# Nanobody substitutions against a YdhG-like domain

The target is a YdhG-like domain-containing protein from Micrococcales; the sequence may represent just one domain of it. The site is made largely of loops and strands, with a small helical contribution.

Target sequence: MAPFETVEAYLSALSGPSRDAVERLRATILAELPGAEERISYGIPAFFVDGRVAMYVAGWKGHVSVYPIPEGDEAYAAETAPYVAGRGTLKFPLSAPLPLELVARTARLHLNRVRGTGQPAG

Starting nanobody (VHH): QVQLVESGGGLVQAGGSLRLSCTASGRTSNIFDMAWFRQAPGKEREFLATVMLVFGMTYYMDSVKGRFTISRDKGKNTVYLQMDSLKPEDTAVYYCTARQMGYESIEYWGQGTQVTVSS

Backbone model:
Amino acid sequence: MAPFETVEAYLSALSGPSRDAVERLRATILAELPGAEERISYGIPAFFVDGRVAMYVAGWKGHVSVYPIPEGDEAYAAETAPYVAGRGTLKFPLSAPLPLELVARTARLHLNRVRGTGQPAG
Amino acid sequence: QVQLVESGGGLVQAGGSLRLSCTASGRTSNIFDMAWFRQAPGKEREFLATVMLVFGMTYYMDSVKGRFTISRDKGKNTVYLQMDSLKPEDTAVYYCTARQMGYESIEYWGQGTQVTVSS
């Protein structure tokens, strides 16, 4: 299905601008997800924390995307609204500066979700 | 190489309910999400609901939240749209779609199923 076995192979196949953008997202996300494992999952790069998938990123011709949109407070929802593309996607056009602080917050919210969603109390 | 088959459309009275289903077949590995859209006469196609199969998370258009529920059959690539409290404004062709990720994102679309809500 997807031709890529590794994140590095995936990145090498992207266009220069798309690759640069995904690399910046990747670096930002890794800084917020200490010890995260990166691998290709469902054909695109995924970040796993404690064996659980936290989030995905992907590079496209004119934009980069982050999946899924986490639940956040009202301020977070307002700040992400311009980037909501439906289907649980945050879409960042390559024609504009990447909102890396928002991406960092998105990663922190996913970390909290993954680590804060432990088994229900018995 | 993914085929989508919708069913469950029809004529229903205002206030009634319908359940649509959609089954994906073919090369279905790496289907990232499945979703429902609709297109009413004279309007643009609009997003309604999605389920991200990787996470099991669902997202809804605000105007249908609380009335429509998307769900999936975990053992199959089948999704459902339960539509309750239907209004004449819900009259549209309803489309199932699947998004398969990889080097490129490929969207597959069903042929659509008509839902008609009489007043």

Numbering runs sequentially along each chain, not by an antibody scheme. All structures and outcomes come from computational prediction, and none is measured in an assay. Substitutions are always in the binder, and each design is made from and compared with the running best, initially the starting nanobody.

## M52→H

With M52→H, the binder is predicted to bind worse. In CDR2, M52 lies against target Y67, P68 and G88, whereas histidine keeps only P68. A polar ring probably suits this largely nonpolar patch less well, and M52 stays.

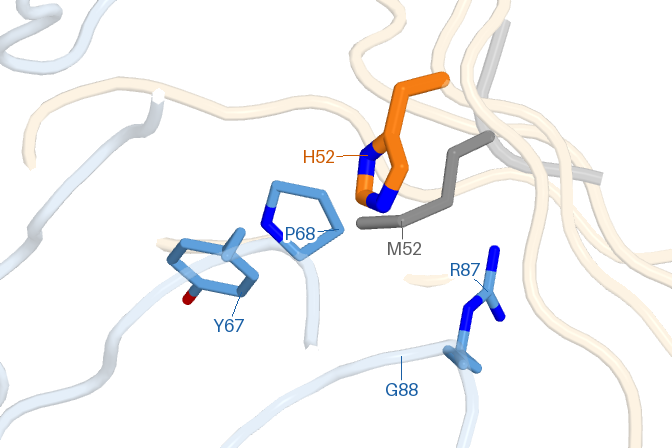
M52→H near target Y67, P68, R87 and G88, with the old side chain gray, the new one orange and target residues blue. Each close-up shows one of several predicted models, with close polar atoms joined by dashes; the discussion ignores those that don't recur across predictions.

## D33→Q + Y59→W

The short version for D33→Q + Y59→W: likely much worse binding. No reliable complex emerges. D33 in CDR1 forms a salt bridge with target R87, which neutral glutamine cannot reproduce. Y59 in CDR2 hydrogen-bonds to the backbone of target I69 and contacts G88, where tryptophan would add bulk and remove the hydroxyl. Either change could be responsible, and both are dropped.

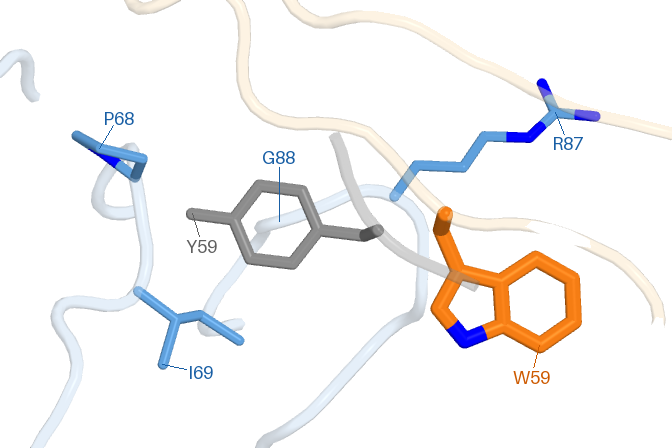
Y59→W with target P68, I69, R87 and G88.

## F32→P + R99→S + Y103→R

Evaluated in the model, F32→P + R99→S + Y103→R binds far more weakly than the running best. Its placement on the target is uncertain. The substitutions remove an aromatic ring from target I44, Y56 and Y67 (F32), an arginine that hydrogen-bonds to target T89 (R99), and a ring from target F4 and A13 (Y103). Proline may also distort CDR1. The effects cannot be separated, and none is kept.

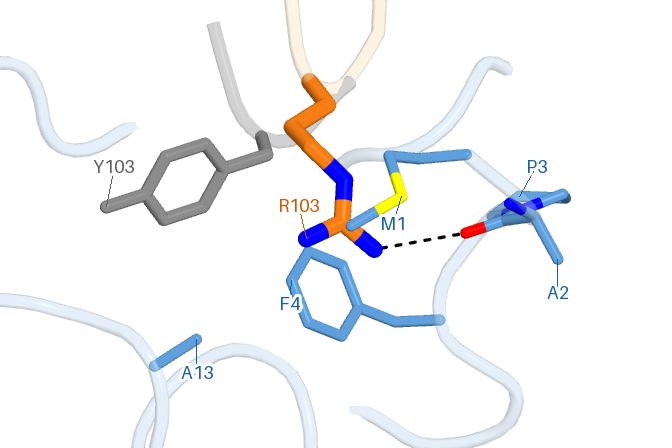
Y103→R with target M1, A2, P3, F4 and A13.

## E107→R

It seems from the prediction that the E107→R variant binds much less strongly than the running best. E107 in CDR3 forms a salt bridge with target R87. The variant has no dependable docked structure, but the charge reversal plausibly turns attraction into repulsion. E107 stays.

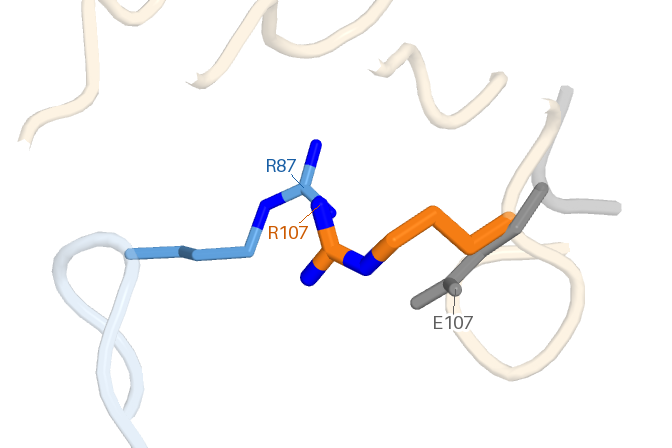
E107→R beside target R87, with the variant laid onto the earlier design's pose.

## S29→Y + F55→Y + R99→K

The S29→Y + F55→Y + R99→K variant is expected to bind less avidly than the running best. Binder position 29 makes no stable contact before or after. F55 in CDR2 rests on target V53, Y56 and P68; tyrosine keeps V53 but otherwise moves to R52 and a hydrogen bond with the G51 backbone. K99 remains a positive charge near target R87 and lacks the hydrogen bond to T89. These shifts may contribute to the decline, and the set is discarded.

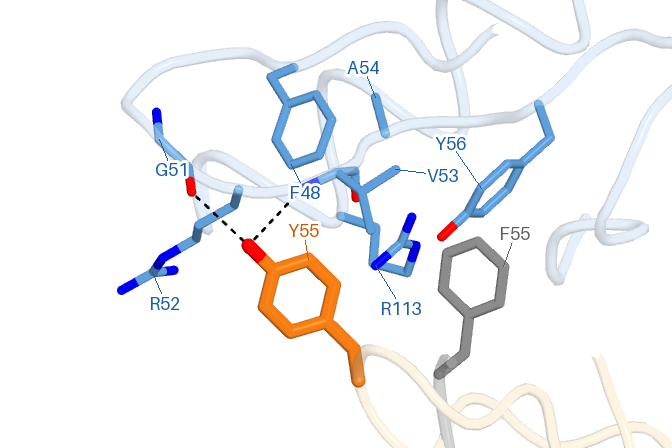
F55→Y with target G51, R52, V53, Y56 and neighbouring residues.

## M57→I + M101→L + Y103→H

Predicted binding after M57→I + M101→L + Y103→H is better than that of the running best. Each new residue keeps its predecessor's target partners: P68 and R113 for I57 in CDR2, I44, W60 and Y67 for L101, and F4 and A13 for H103, both in CDR3. Elsewhere, binder T97 gains a hydrogen bond to target R87, while binder F32 loses target I44.

Branched side chains may pay a smaller ordering cost than flexible methionines, but the contacts do not single out a cause. All three substitutions carry forward.

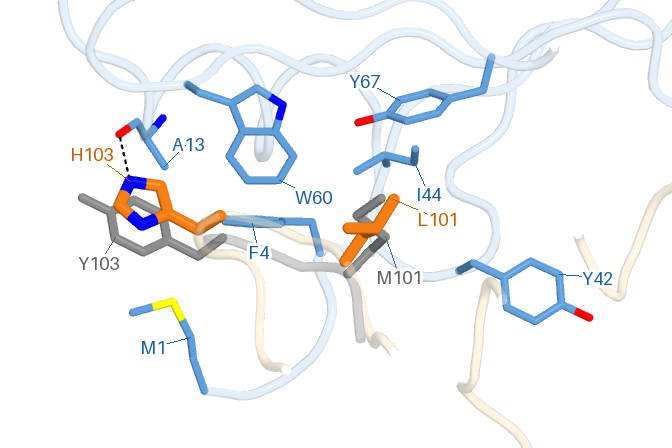
M101→L + Y103→H with target F4, A13, I44, W60, Y67 and neighbouring residues.

## R99→E + G102→I

As for R99→E + G102→I, the binder ends up with better predicted binding. R99 holds a positive charge close to target R87, and glutamate replaces it with a salt bridge. G102 only grazes the target, whereas isoleucine supplies a nonpolar side chain that meets target P3. Binder H103 shifts from target A13 to M1, and F32 regains target I44. Both substitutions are chemically plausible contributors, and they enter the running best together.

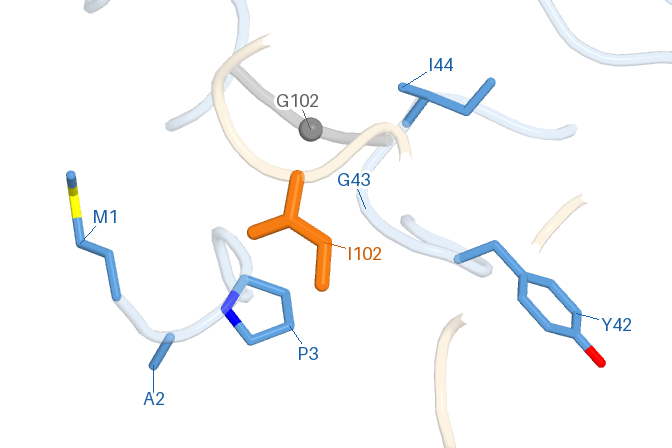
G102→I with target M1, A2, P3, Y42, G43 and I44.

## F32→L + V54→I + L101→F

The short version for F32→L + V54→I + L101→F: likely much worse binding. F32 spans target Y42, I44, Y56 and Y67, and the smaller leucine misses I44. Binder I54 keeps valine's contacts with target Y42 and Y56, and F101 keeps leucine's with I44, W60 and Y67. Binder I102 loses target P3. These modest changes only partly explain so large a drop, and the running best is unchanged.

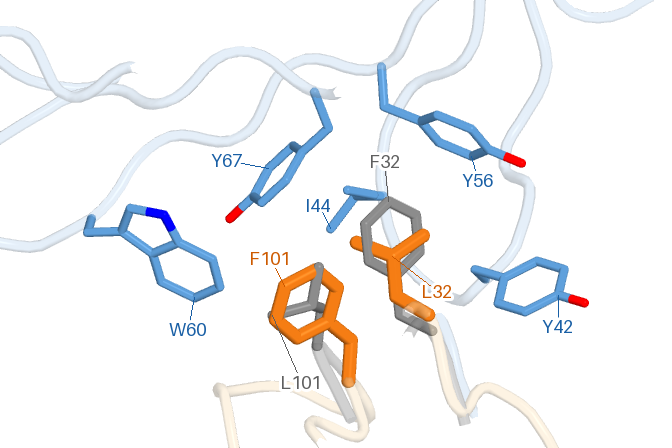
L101→F + F32→L with target Y42, I44, Y56, W60 and Y67.

## H103→Y

Evaluated computationally, H103→Y binds more weakly than the running best. Histidine contacts target M1 and F4 and hydrogen-bonds to the A2 backbone. Tyrosine retains all of this and also lies against A2, so the contacts do not explain the result. The smaller ring may simply fit the target's N-terminus better, and H103 stays.

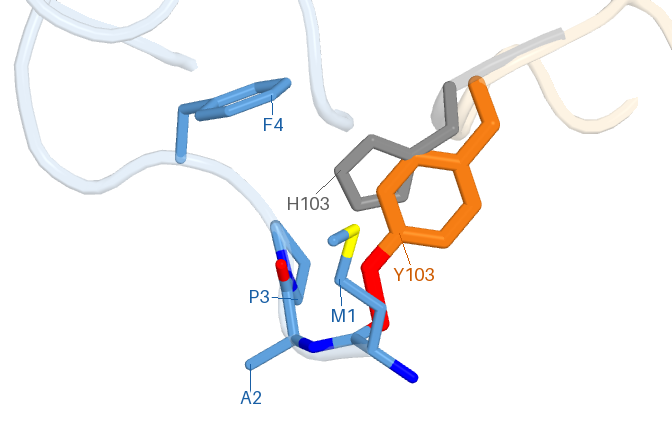
H103→Y with target M1, A2, P3 and F4.

## T50→E + I102→L + S105→Y

It seems from the model that the T50→E + I102→L + S105→Y variant binds far less strongly than the running best. No trustworthy binding mode is found. Beforehand, T50 in CDR2 and S105 in CDR3 only brush target R87 and W60, respectively, while I102 contacts target P3. Glutamate may crowd the acids already around R87, or tyrosine may be too large near W60. None of the three is adopted.

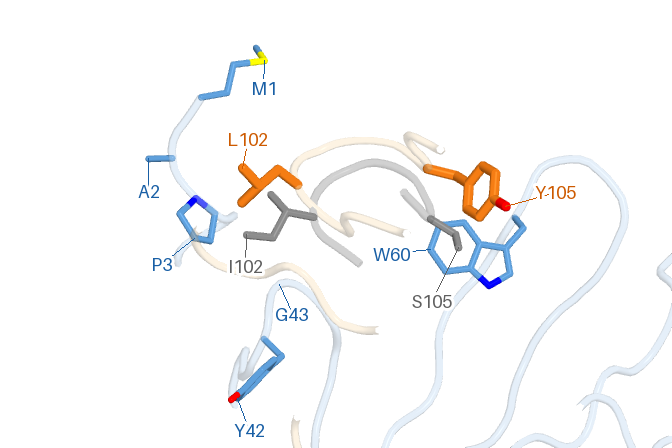
I102→L + S105→Y with target P3, W60 and neighbouring residues.

## F55→I + I102→L

The F55→I + I102→L variant is predicted to bind about as well as the running best. F55 covers target V53, A54, M55, Y56 and P68, whereas isoleucine makes only marginal contact with the target. L102 keeps target P3, and binder E107 loses its salt bridge to R87. The contacts do not explain why these losses are tolerated. The result does suggest that I102→L alone is not behind the preceding design's decline. F55 and I102 stay.

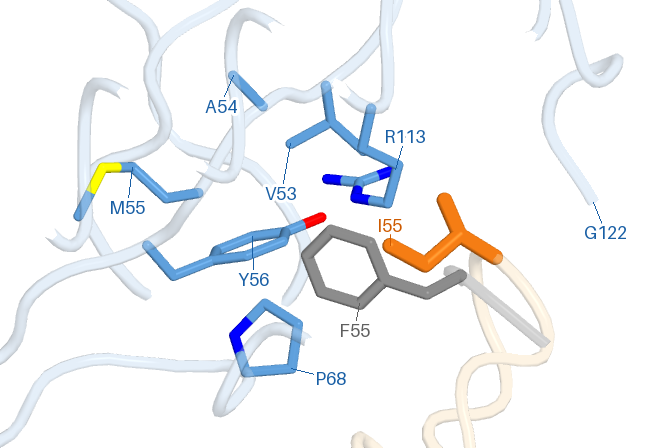
F55→I with target V53, A54, M55, Y56, P68 and neighbouring residues.

## F32→I + I102→Y + H103→I

Computed binding after F32→I + I102→Y + H103→I is far worse than that of the running best. Like leucine, I32 misses target I44. Y102 only skims target M1 and P3, and I103 gives up histidine's contacts with M1, F4 and the A2 backbone. Loosening both CDR1 and the hold on the target's N-terminus plausibly explains the drop, and the set is discarded.

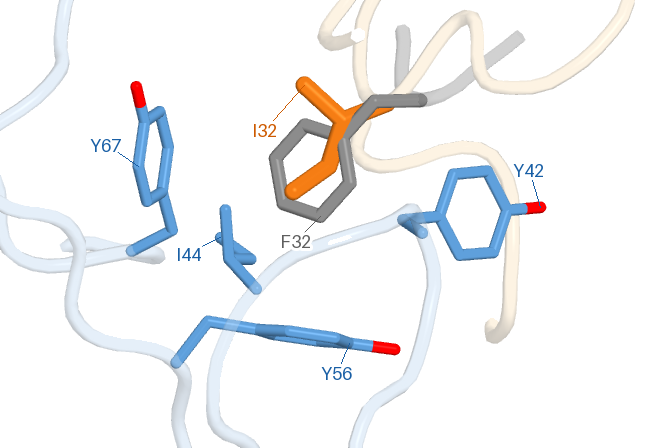
F32→I with target Y42, I44, Y56 and Y67.

## L101→F

With L101→F, the binder is modelled to bind about as well as before. Phenylalanine keeps target I44, W60 and Y67 and adds G43, so this hydrophobic patch appears to accept a ring without rewarding it. The large drop with F32→L + V54→I + L101→F therefore probably stems from the other substitutions or from their combination. L101 stays.

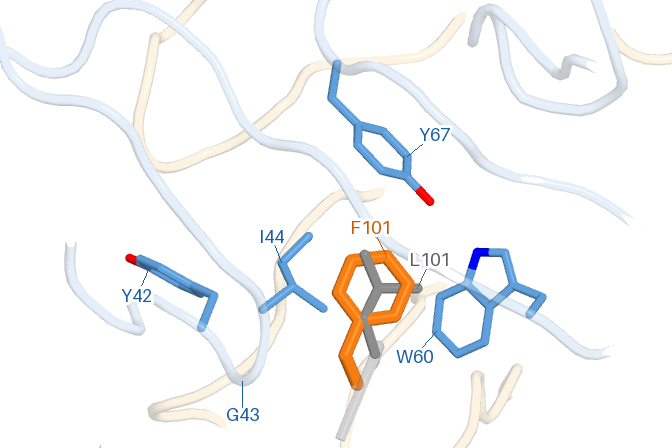
L101→F with target Y42, G43, I44, W60 and Y67.

## I57→V + L101→I

The short version for I57→V + L101→I: likely worse binding. The shorter V57 keeps target P68 but loses R113. I101, which branches nearer the backbone than leucine, keeps target I44 and W60 but loses Y67. Reduced reach at either position could account for the outcome, and neither substitution is kept.

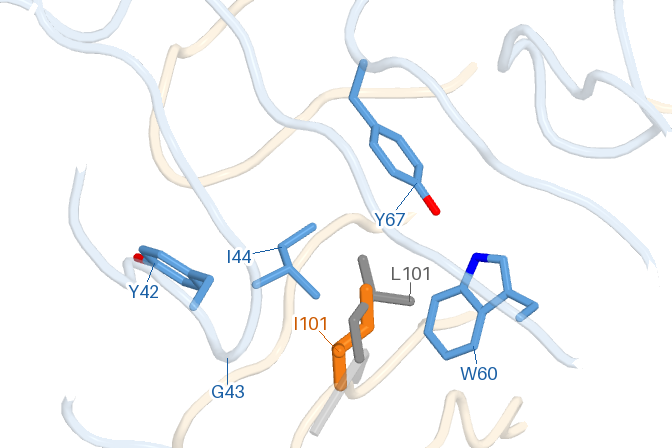
L101→I with target Y42, G43, I44, W60 and Y67.

## M52→F

Evaluated in the model, M52→F binds more strongly than the running best. Methionine contacts target Y67 and P68, while phenylalanine contacts P68 and T89. Binder T50 also gains a hydrogen bond to the backbone of target R87. Histidine and phenylalanine both give up Y67 yet have opposite outcomes, which suggests that a larger, nonpolar ring matters more here than that contact. F52 carries forward.

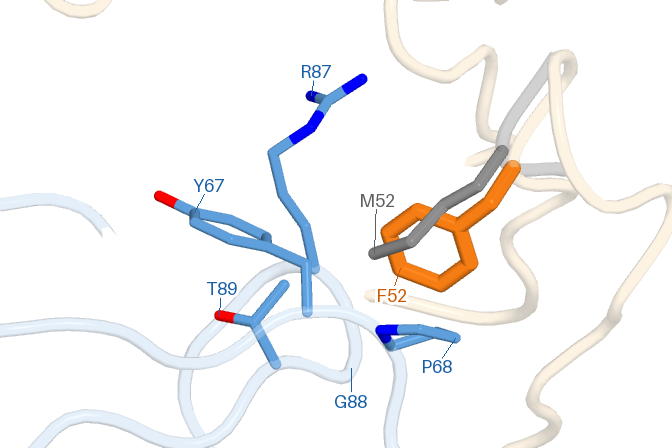
M52→F with target Y67, P68, R87, G88 and T89.

## The resulting binder

The best design overall carries M52→F + M57→I + R99→E + M101→L + G102→I + Y103→H. It is predicted to bind far better than the starting nanobody, with a confidently modelled interface.

Final sequence: QVQLVESGGGLVQAGGSLRLSCTASGRTSNIFDMAWFRQAPGKEREFLATVFLVFGITYYMDSVKGRFTISRDKGKNTVYLQMDSLKPEDTAVYYCTAEQLIHESIEYWGQGTQVTVSS

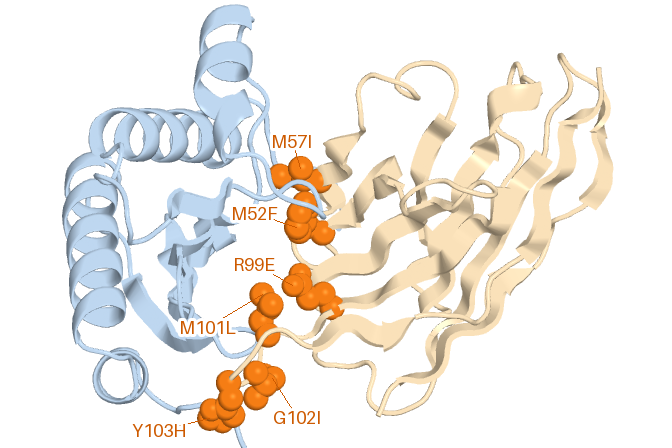
The final complex, with the target pale blue, the binder pale orange and side chains that differ from the start as orange spheres.

## What the target wants from a binder

The predictions favor an acidic cradle for target R87. Binder D33, E99 and E107 form salt bridges with it, T50 and T97 supply hydrogen bonds, and framework F37 and F47 lie against it. Positive charge nearby is best avoided, most clearly at 107, although the design adding an acid at 50 also fares poorly.

Across the target's nonpolar surface, they favor hydrophobic side chains with enough reach. Binder F32 spans target Y42, I44, Y56 and Y67, and every design replacing it scores much worse, though always alongside other substitutions. Position 101 takes leucine or phenylalanine against target I44, W60 and Y67. Near target P68, position 52 prefers phenylalanine to methionine and disfavors histidine. Binder V54, F55, I57 and Y59 complete this surface, with 55 apparently tolerating isoleucine. Pairing valine at 57 with isoleucine at 101 is disfavored.

At the target's N-terminus, the predictions favor isoleucine, or possibly leucine, at binder position 102 against P3, and histidine rather than tyrosine at 103 against M1, A2 and F4.